User: My target is a glycosyl transferase family 28 C-terminal domain-containing protein from Cellvibrionales. How does this 63-residue minibinder sit on it?

Target: MIFVSVGTQLPFERLIRSMDFWSEENPDKEVFAQVGKTDYTPCFMAFSEKLSPAEYTEKVNNADLIVSHVGMGTIITGLEHFKKMILMPRLAEMGEHRNDHQLGTAEKFSHIDSIVIVNSEYELKEAIDEHLSETRNNSVSTNVRTSPELINKLRDFIKTG

Starting design: MYKEVVEILKALYELVKAGKRKEAEKLASDVLKEWRKNSGEEDAEFRLLSAIFDAVIKNWDDD

Predicted complex (target, then binder):
């Protein structure tokens, strides 16, 4: 299942439309979208305006892929649950946010292996298709270690671009 | 697994969300000091980790 979320504060029609169009082209793929308040009604994917915190966590747990805006709560929750994320930054010039803080956040987190930053419907489609074509035994490495091993894990967590 | 790194990021996020920004900054500083102590220098990875911690603290409310 692909879980799409945009938060509850601001609409993100550009992302929601992009995922609805992708879902039309991929009817065998289950997509659920938390769409917030929006004038756009999805035609090809399941959706809800809001999710409770428990519902949100359940969707994250069941997701094979998360597609979202570049929200800090989304990023941390997805990382906590070892999920691949494709994130589209909101743009102030398109009226999607008051500022361009999500672009700055995207740049910082783009170096994390489980995070892909996309800026258009075309890039989003390519990123999803690439994810679906990949065969991996696990989403991320899973080991808890001591302090020196923490430093090594921080290096593994971060890649230089 | 990167659980310890994710736990650090989550702790920073929850602290700043609770209005405890100074506590979040201290945690970030302590982790970065440990990184430098074990690596012996400030390399590109240190700078990126510092930038990620800073982004969590400053941009936590962009949800």
């Amino acid at each position: 299942m692909i879980f799409v979320s945009v938060g509850t504060q601001l609409p993100f029609e550009r992302l929601i439309r992009s995922m609805d169009f992708w879902s039309e082209e991929n009817p065998d793929k289950e997509v659920f979208a938390q769409v917030g308040k929006t004038d756009y009604t999805p035609c090809f994917m399941a959706f809800s305006e809001k999710l409770s915190p428990a519902e949100y966590t359940e969707k994250v747990n069941n997701a094979d892929l998360i597609v979202s805006h570049v929200g800090m709560g989304t990023i941390i929750t997805g990382l906590e649950h070892f999920k691949k994320m494709i994130l589209m930054p909101r743009l102030a010039e398109m009226g999607e946010h008051r500022n361009d803080h999500q672009l700055g956040t995207a740049e910082k987190f783009s170096h994390i292996d489980s995070i892909v930053i996309v800026n258009s419907e075309y890039e989003l489609k390519e990123a999803i298709d690439e994810h679906l074509s990949e065969t991996r035994n696990n989403s991320v490495s899973t080991n808890v270690r001591t302090s020196p091993e923490l430093i090594n894990k921080l290096r593994d967590f971060i890649k230089t671009g | 697994m990167y659980k310890e790194v994710v736990e650090i990021l989550k702790a920073l996020y929850e602290l700043v969300k609770a209005g405890k920004r100074k506590e979040a900054e201290k945690l970030a500083s302590d982790v970065l000091k440990e990184w430098r102590k074990n690596s012996g220098e400030e390399d590109a990875e240190f700078r990126l980790l510092s930038a990620i911690f800073d982004a969590v603290i400053k941009n936590w409310d962009d949800d």

Model: Every structure and binding outcome here is a computed prediction, not an experimental finding. Binder helix 1 lies along target M72, I76, L79 and E80. Helix 3 runs past target H101, K108 and F109, while the binder's V5, W35 and L49 gather around target L154. This is the first template, meaning the best design so far.

User: In the binder, M1 grazes target T142, Y13 rests on target M72, G73 and I76, and E45 has no stable partner. Do M1->Y, Y13->I and E45->N improve predicted binding?

Model: No, it is far worse, and no reliable pose emerges. Isoleucine may cover less surface than Y13's ring, but the mutations cannot be separated.

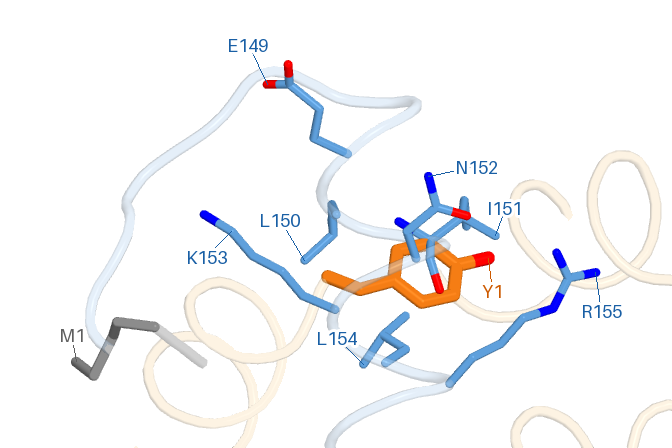
M1->Y overlaid on the earlier pose near target E149 to R155, with the old side chain gray, the new orange and target residues blue. In every panel, a dashed line is a polar contact in that particular model; the description keeps to bonds found in a majority of the models.

User: Y2 touches target L79 and F82, hydrogen-bonding to the former's backbone. K10 touches target I76 and salt-bridges target E80. Would Y2->F with K10->R be a predicted gain or loss?

Model: A large gain, and this becomes the template. F2 moves onto hydrophobic target I151 and L154. R10 keeps both partners and adds a hydrogen bond to target T77, plausibly because arginine's broad tip can serve two acceptors. L9 also reaches target I76, and D54 pairs with target K108. Neither mutation can claim sole credit.

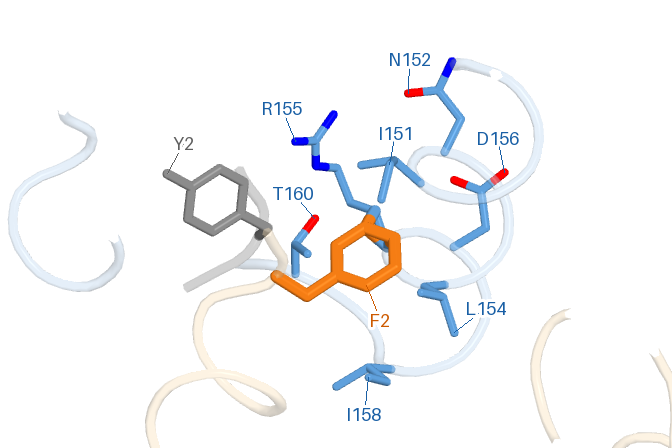
Y2->F beside target I151, L154 and R155.

User: With F2 on that hydrophobic patch and R10 linking target T77 and E80, how do F2->S and R10->K affect the modelled favourability of binding?

Model: It drops sharply. The pose shifts, S2 finds no lasting contact, and K10 retains only target E80. Losing both packing and a hydrogen bond may explain it.

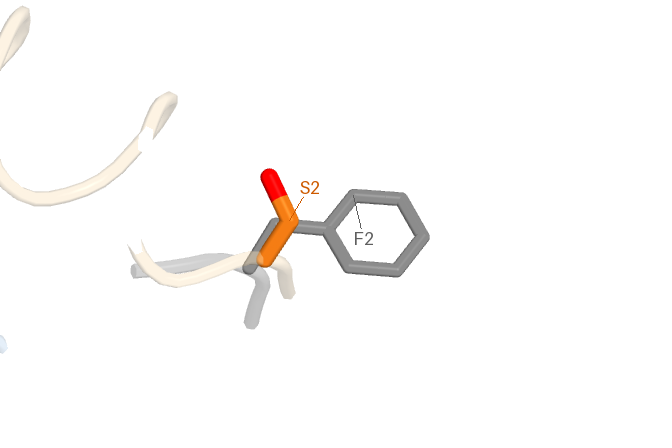
F2->S with the old binder overlaid on the new pose and no target residue near enough to draw.

User: E45 now touches target L150 and salt-bridges target K153, while L49 meets target L154. Do E45->S and L49->M, with R10->F beside target E80, improve predicted binding?

Model: No, it is much worse, with no dependable pose. Phenylalanine cannot supply R10's polar bonds, which is one possible cause.

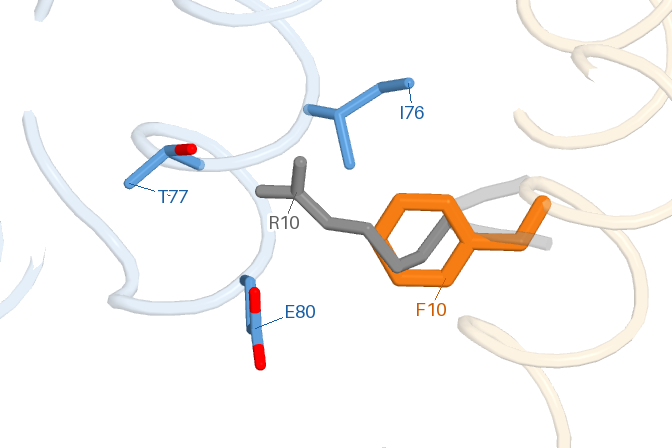
R10->F beside target I76, T77 and E80.

User: W35 lies against target L154 and F157, and D62 hydrogen-bonds to target H97 and Q102. Would W35->F with D62->R be a gain or a loss?

Model: A predicted loss. F35 meets target L150 instead and R62 has no settled partner, though N38 reaches target K153. The smaller ring and lost hydrogen bonds could both contribute.

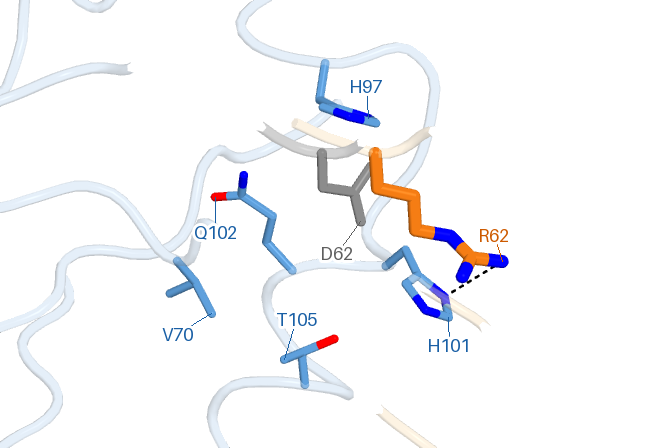
D62->R near target H97, H101 and Q102.

User: How does computed favourability respond to F2->Y and R10->Q, replacing the partners of target I151 and E80?

Model: It falls steeply, and the binder cannot be placed reliably. Glutamine lacks the charge for a salt bridge, and tyrosine's hydroxyl may suit the hydrophobic patch poorly.

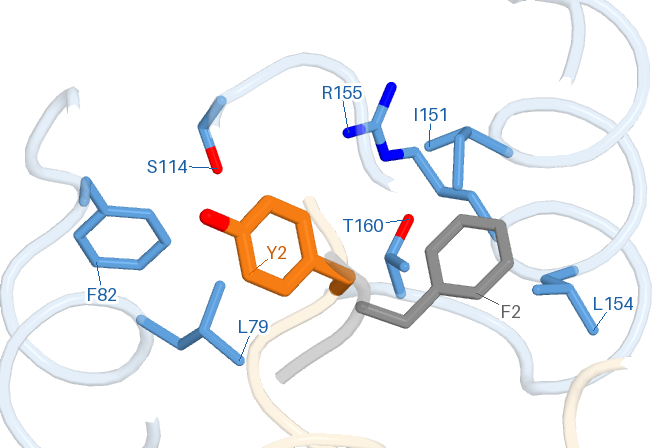
F2->Y overlaid on the earlier pose near target L79, F82, I151 and L154.

User: E4 touches target I158, and A55 skims target M72, K108 and F109. Do E4->D and A55->D, with R10->F beside target E80, strengthen binding?

Model: No, predicted binding is far weaker. D4 salt-bridges target R155, and D55 hydrogen-bonds to target H101 and T105. But F10 merely leans on target I76 and E80, and F2, L9 and D54 each lose a contact. The new polar bonds apparently cannot compensate.

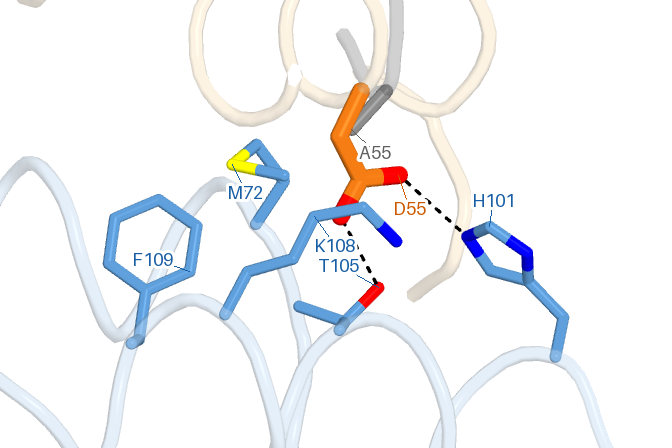
A55->D among target M72, H101, T105 and K108.

User: E4, L49 and D63 touch target I158, L154 and G71, respectively. Would E4->D, L49->F and D63->N be a gain or a loss?

Model: A modelled loss. D4 reaches target I151 and R155, but F49 and N63 make only glancing contacts. Target L154 loses both L49 and F2 as partners, suggesting that the bulkier ring disturbs this hydrophobic cluster.

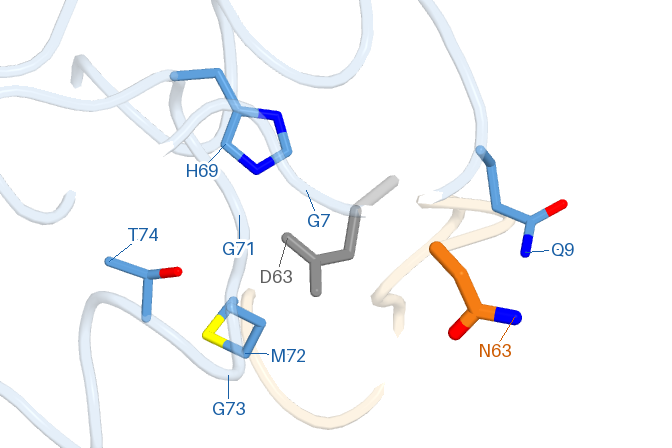
D63->N near target Q9, H69 and G71.

User: E45 and D54 salt-bridge target K153 and K108, and L48 touches target H111 and L150. How do E45->I, L48->Y and D54->I affect predicted favourability?

Model: It is essentially unaffected, so the template stays. Both bridges disappear, but I45 touches target L150, and Y48 keeps target H111 while hydrogen-bonding to target K108's backbone. Either those bridges matter little or new contacts offset them.

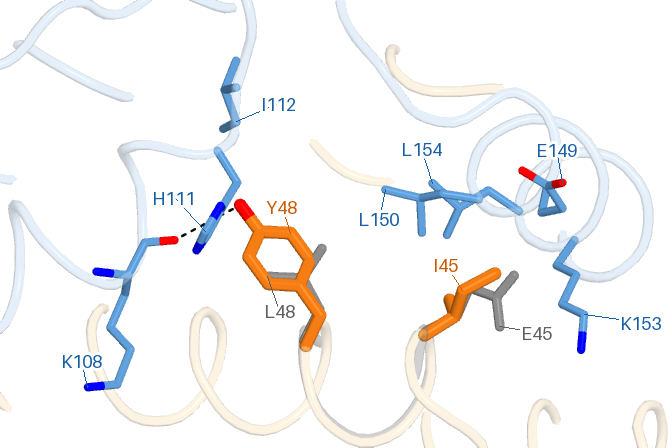
L48->Y and E45->I near target K108, H111, L150 and K153.

User: With E4 against target I158 and A55 just brushing target K108, would E4->V and A55->F help or hurt?

Model: They hurt predicted binding. V4 meets target L154 and R155, and F55 meets target G104, T105 and K108. However, the pose shifts and F2 leaves target L154. The ring may need more room than position 55 offers.

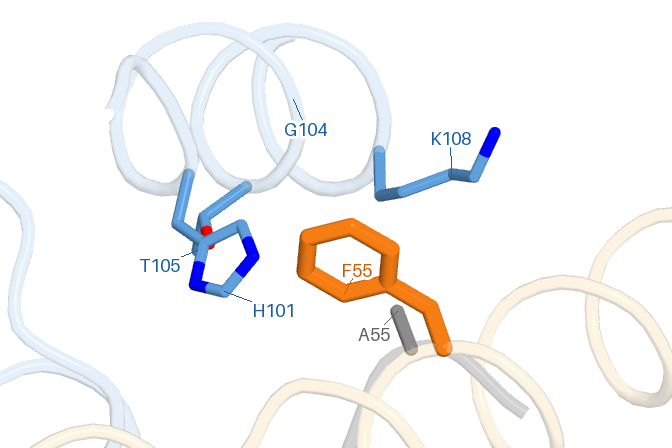
A55->F near target G104, T105 and K108, with the old binder overlaid on the new pose.

User: F2 rests on target I151 and L154, and D63 on target G71. Do F2->T and D63->N make binding better?

Model: No, predicted binding stays about the same, and the template stands. T2 only grazes target T146, while N63 makes a backbone hydrogen bond with target T74. E4 reaches target L154, perhaps covering for the missing ring. In this combination, F2 is dispensable.

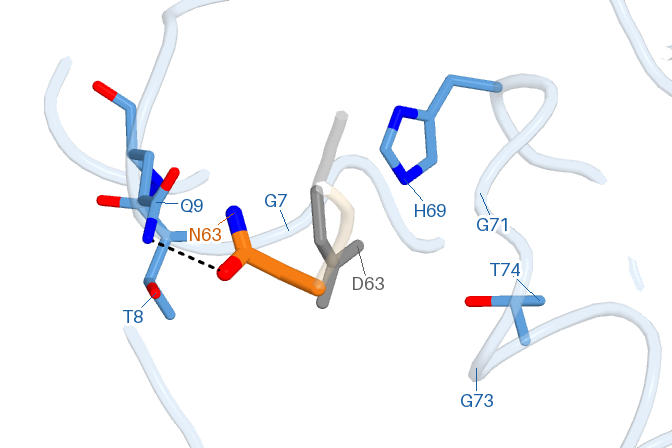
D63->N near target Q9, G71 and T74.

User: L9 sits against target I76, and E34 brushes target F157. What do L9->A and E34->H do to computed favourability?

Model: It goes down a long way. A9 hardly reaches target I76, H34 has no consistent contact, and the binder shifts, pulling F2 and E4 off target L154 and I158. Leucine's bulk may help seat helix 1.

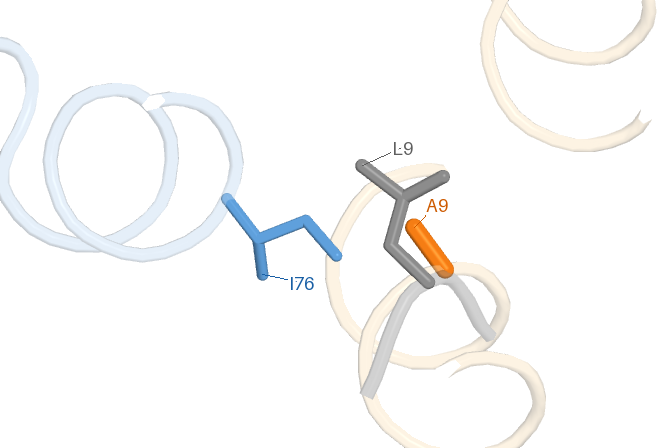
L9->A beside target I76, with the old binder overlaid on the new pose.

User: E4 contacts target I158, and Y13 covers target M72, G73 and I76. Do E4->F and Y13->E improve modelled binding?

Model: No, it is far worse, without a trustworthy pose. A charge probably suits that nonpolar patch badly, although F4 could share the blame.

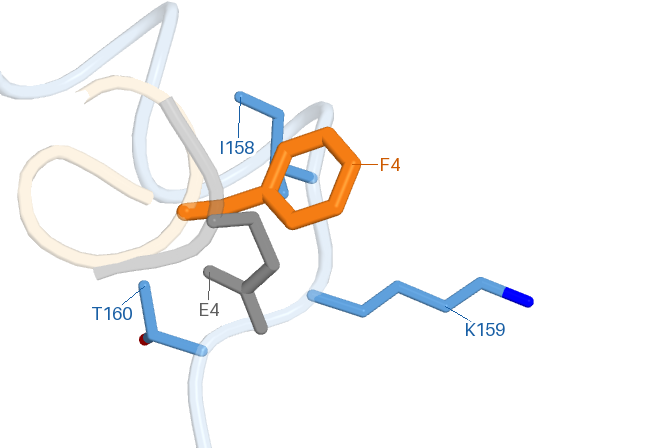
E4->F overlaid on the earlier pose near target I158, K159 and T160.

User: I52 touches target F109, N59 hydrogen-bonds to target H101 and T105, and D61 grazes target Q9. Would I52->M, N59->Y and D61->N be a gain or a loss?

Model: A predicted gain, and all three enter the template. M52 spans target F109 and H111, Y59 lies across target H101, G104 and T105, and N61 remains peripheral. A55 also settles against target K108. Broader packing seems to outweigh the lost hydrogen bonds, though no mutation is tested alone.

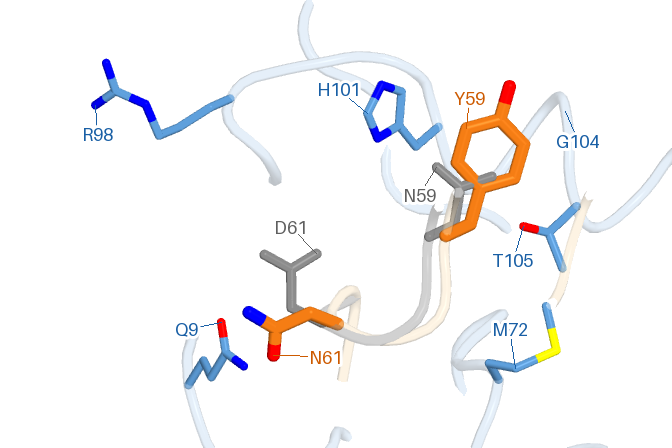
N59->Y and D61->N near target Q9, H101, G104 and T105.

User: Here R10 bonds to target T77 and E80, E45 touches target L150, and D63 hydrogen-bonds to target Q9 and H69. How do R10->K, E45->K and D63->N affect expected favourability?

Model: It falls greatly, leaving the pose uncertain. Lysine may fail to reproduce R10's bonds, and K45 could repel target K153.

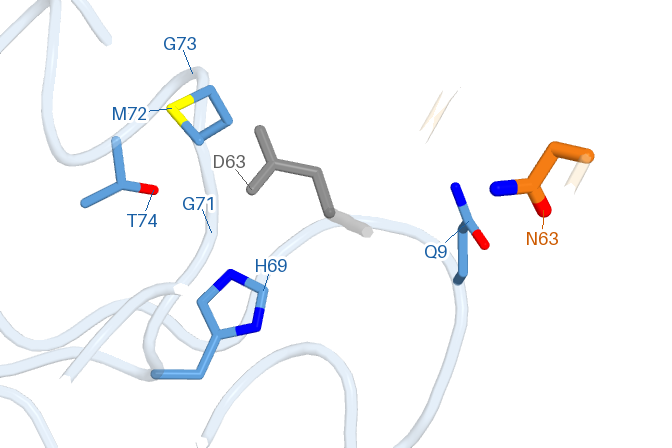
D63->N overlaid on the earlier pose near target Q9, H69 and G71.

User: A55 touches target K108, and D62 makes a backbone hydrogen bond with target Q102. Do A55->M and D62->S tighten binding?

Model: No, it is predicted to be much weaker. M55 contacts target T105 and K108, while S62 only skims target H97. Y59 loses target T105 and D63 loses its bond to target Q9, so methionine may crowd Y59 while the tail loosens.

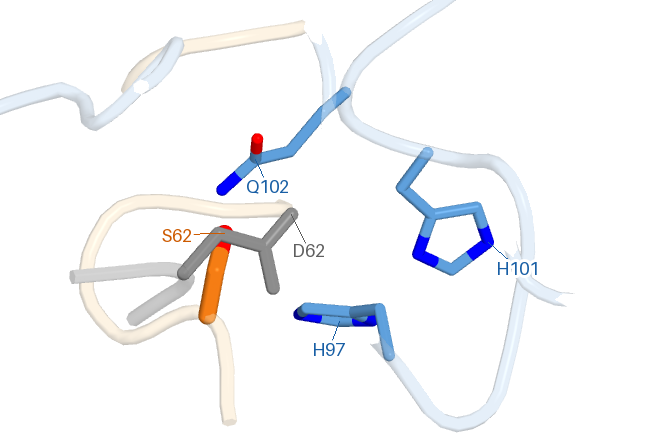
D62->S near target H97, H101 and Q102.

User: F2 touches target I151, L154 and R155, V6 touches target L79 and E80, and L9 touches target I76. Would F2->M, V6->I and L9->E be a gain or a loss?

Model: A large predicted loss. With no credible pose, contacts cannot explain it, but placing glutamate against hydrophobic target I76 is a reasonable suspect.

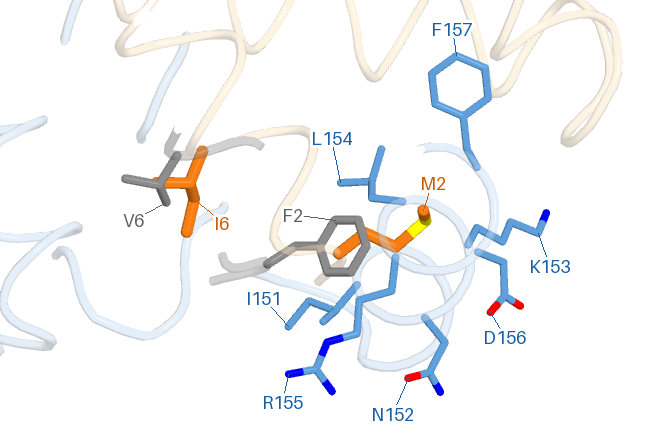
F2->M and V6->I overlaid on the earlier pose near target I151, L154 and R155.

User: Which design comes out best overall?

Model: The one carrying Y2->F, K10->R, I52->M, N59->Y and D61->N. It is predicted to bind far better than the start, with a confidently modelled interface.

Its sequence: MFKEVVEILRALYELVKAGKRKEAEKLASDVLKEWRKNSGEEDAEFRLLSAMFDAVIKYWNDD

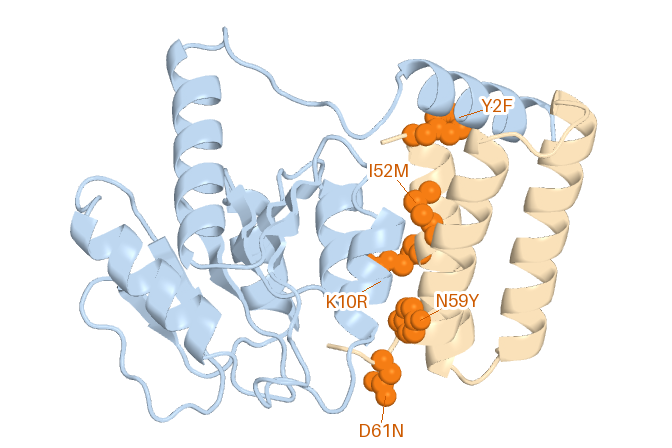
The final complex, with the target pale blue, the binder pale orange and side chains that differ from the start as orange spheres.

User: What does this target want from a binder?

Model: Because mutations come in groups, the lessons for single positions are inferences. On helix 1, the predictions favor arginine at 10 to link target T77 and E80, with leucine at 9 and tyrosine at 13 covering the surface around target I76. Every design that gives up one of these fares far worse.

They also favor hydrophobic cover for target L154 and F157 from V5, W35 and L49. F2 joins that cluster, although threonine is tolerated in one combination. On helix 3, they favor flexible, nonpolar M52 against target F109, aromatic Y59 against target H101 and T105, and a small alanine at 55. In the tail, they favor keeping D62 to hydrogen-bond with target Q102.

The predictions argue against acidic residues at binder positions 9 and 13, larger side chains at 55, and new contacts that come at the expense of packing around target I76 and L154.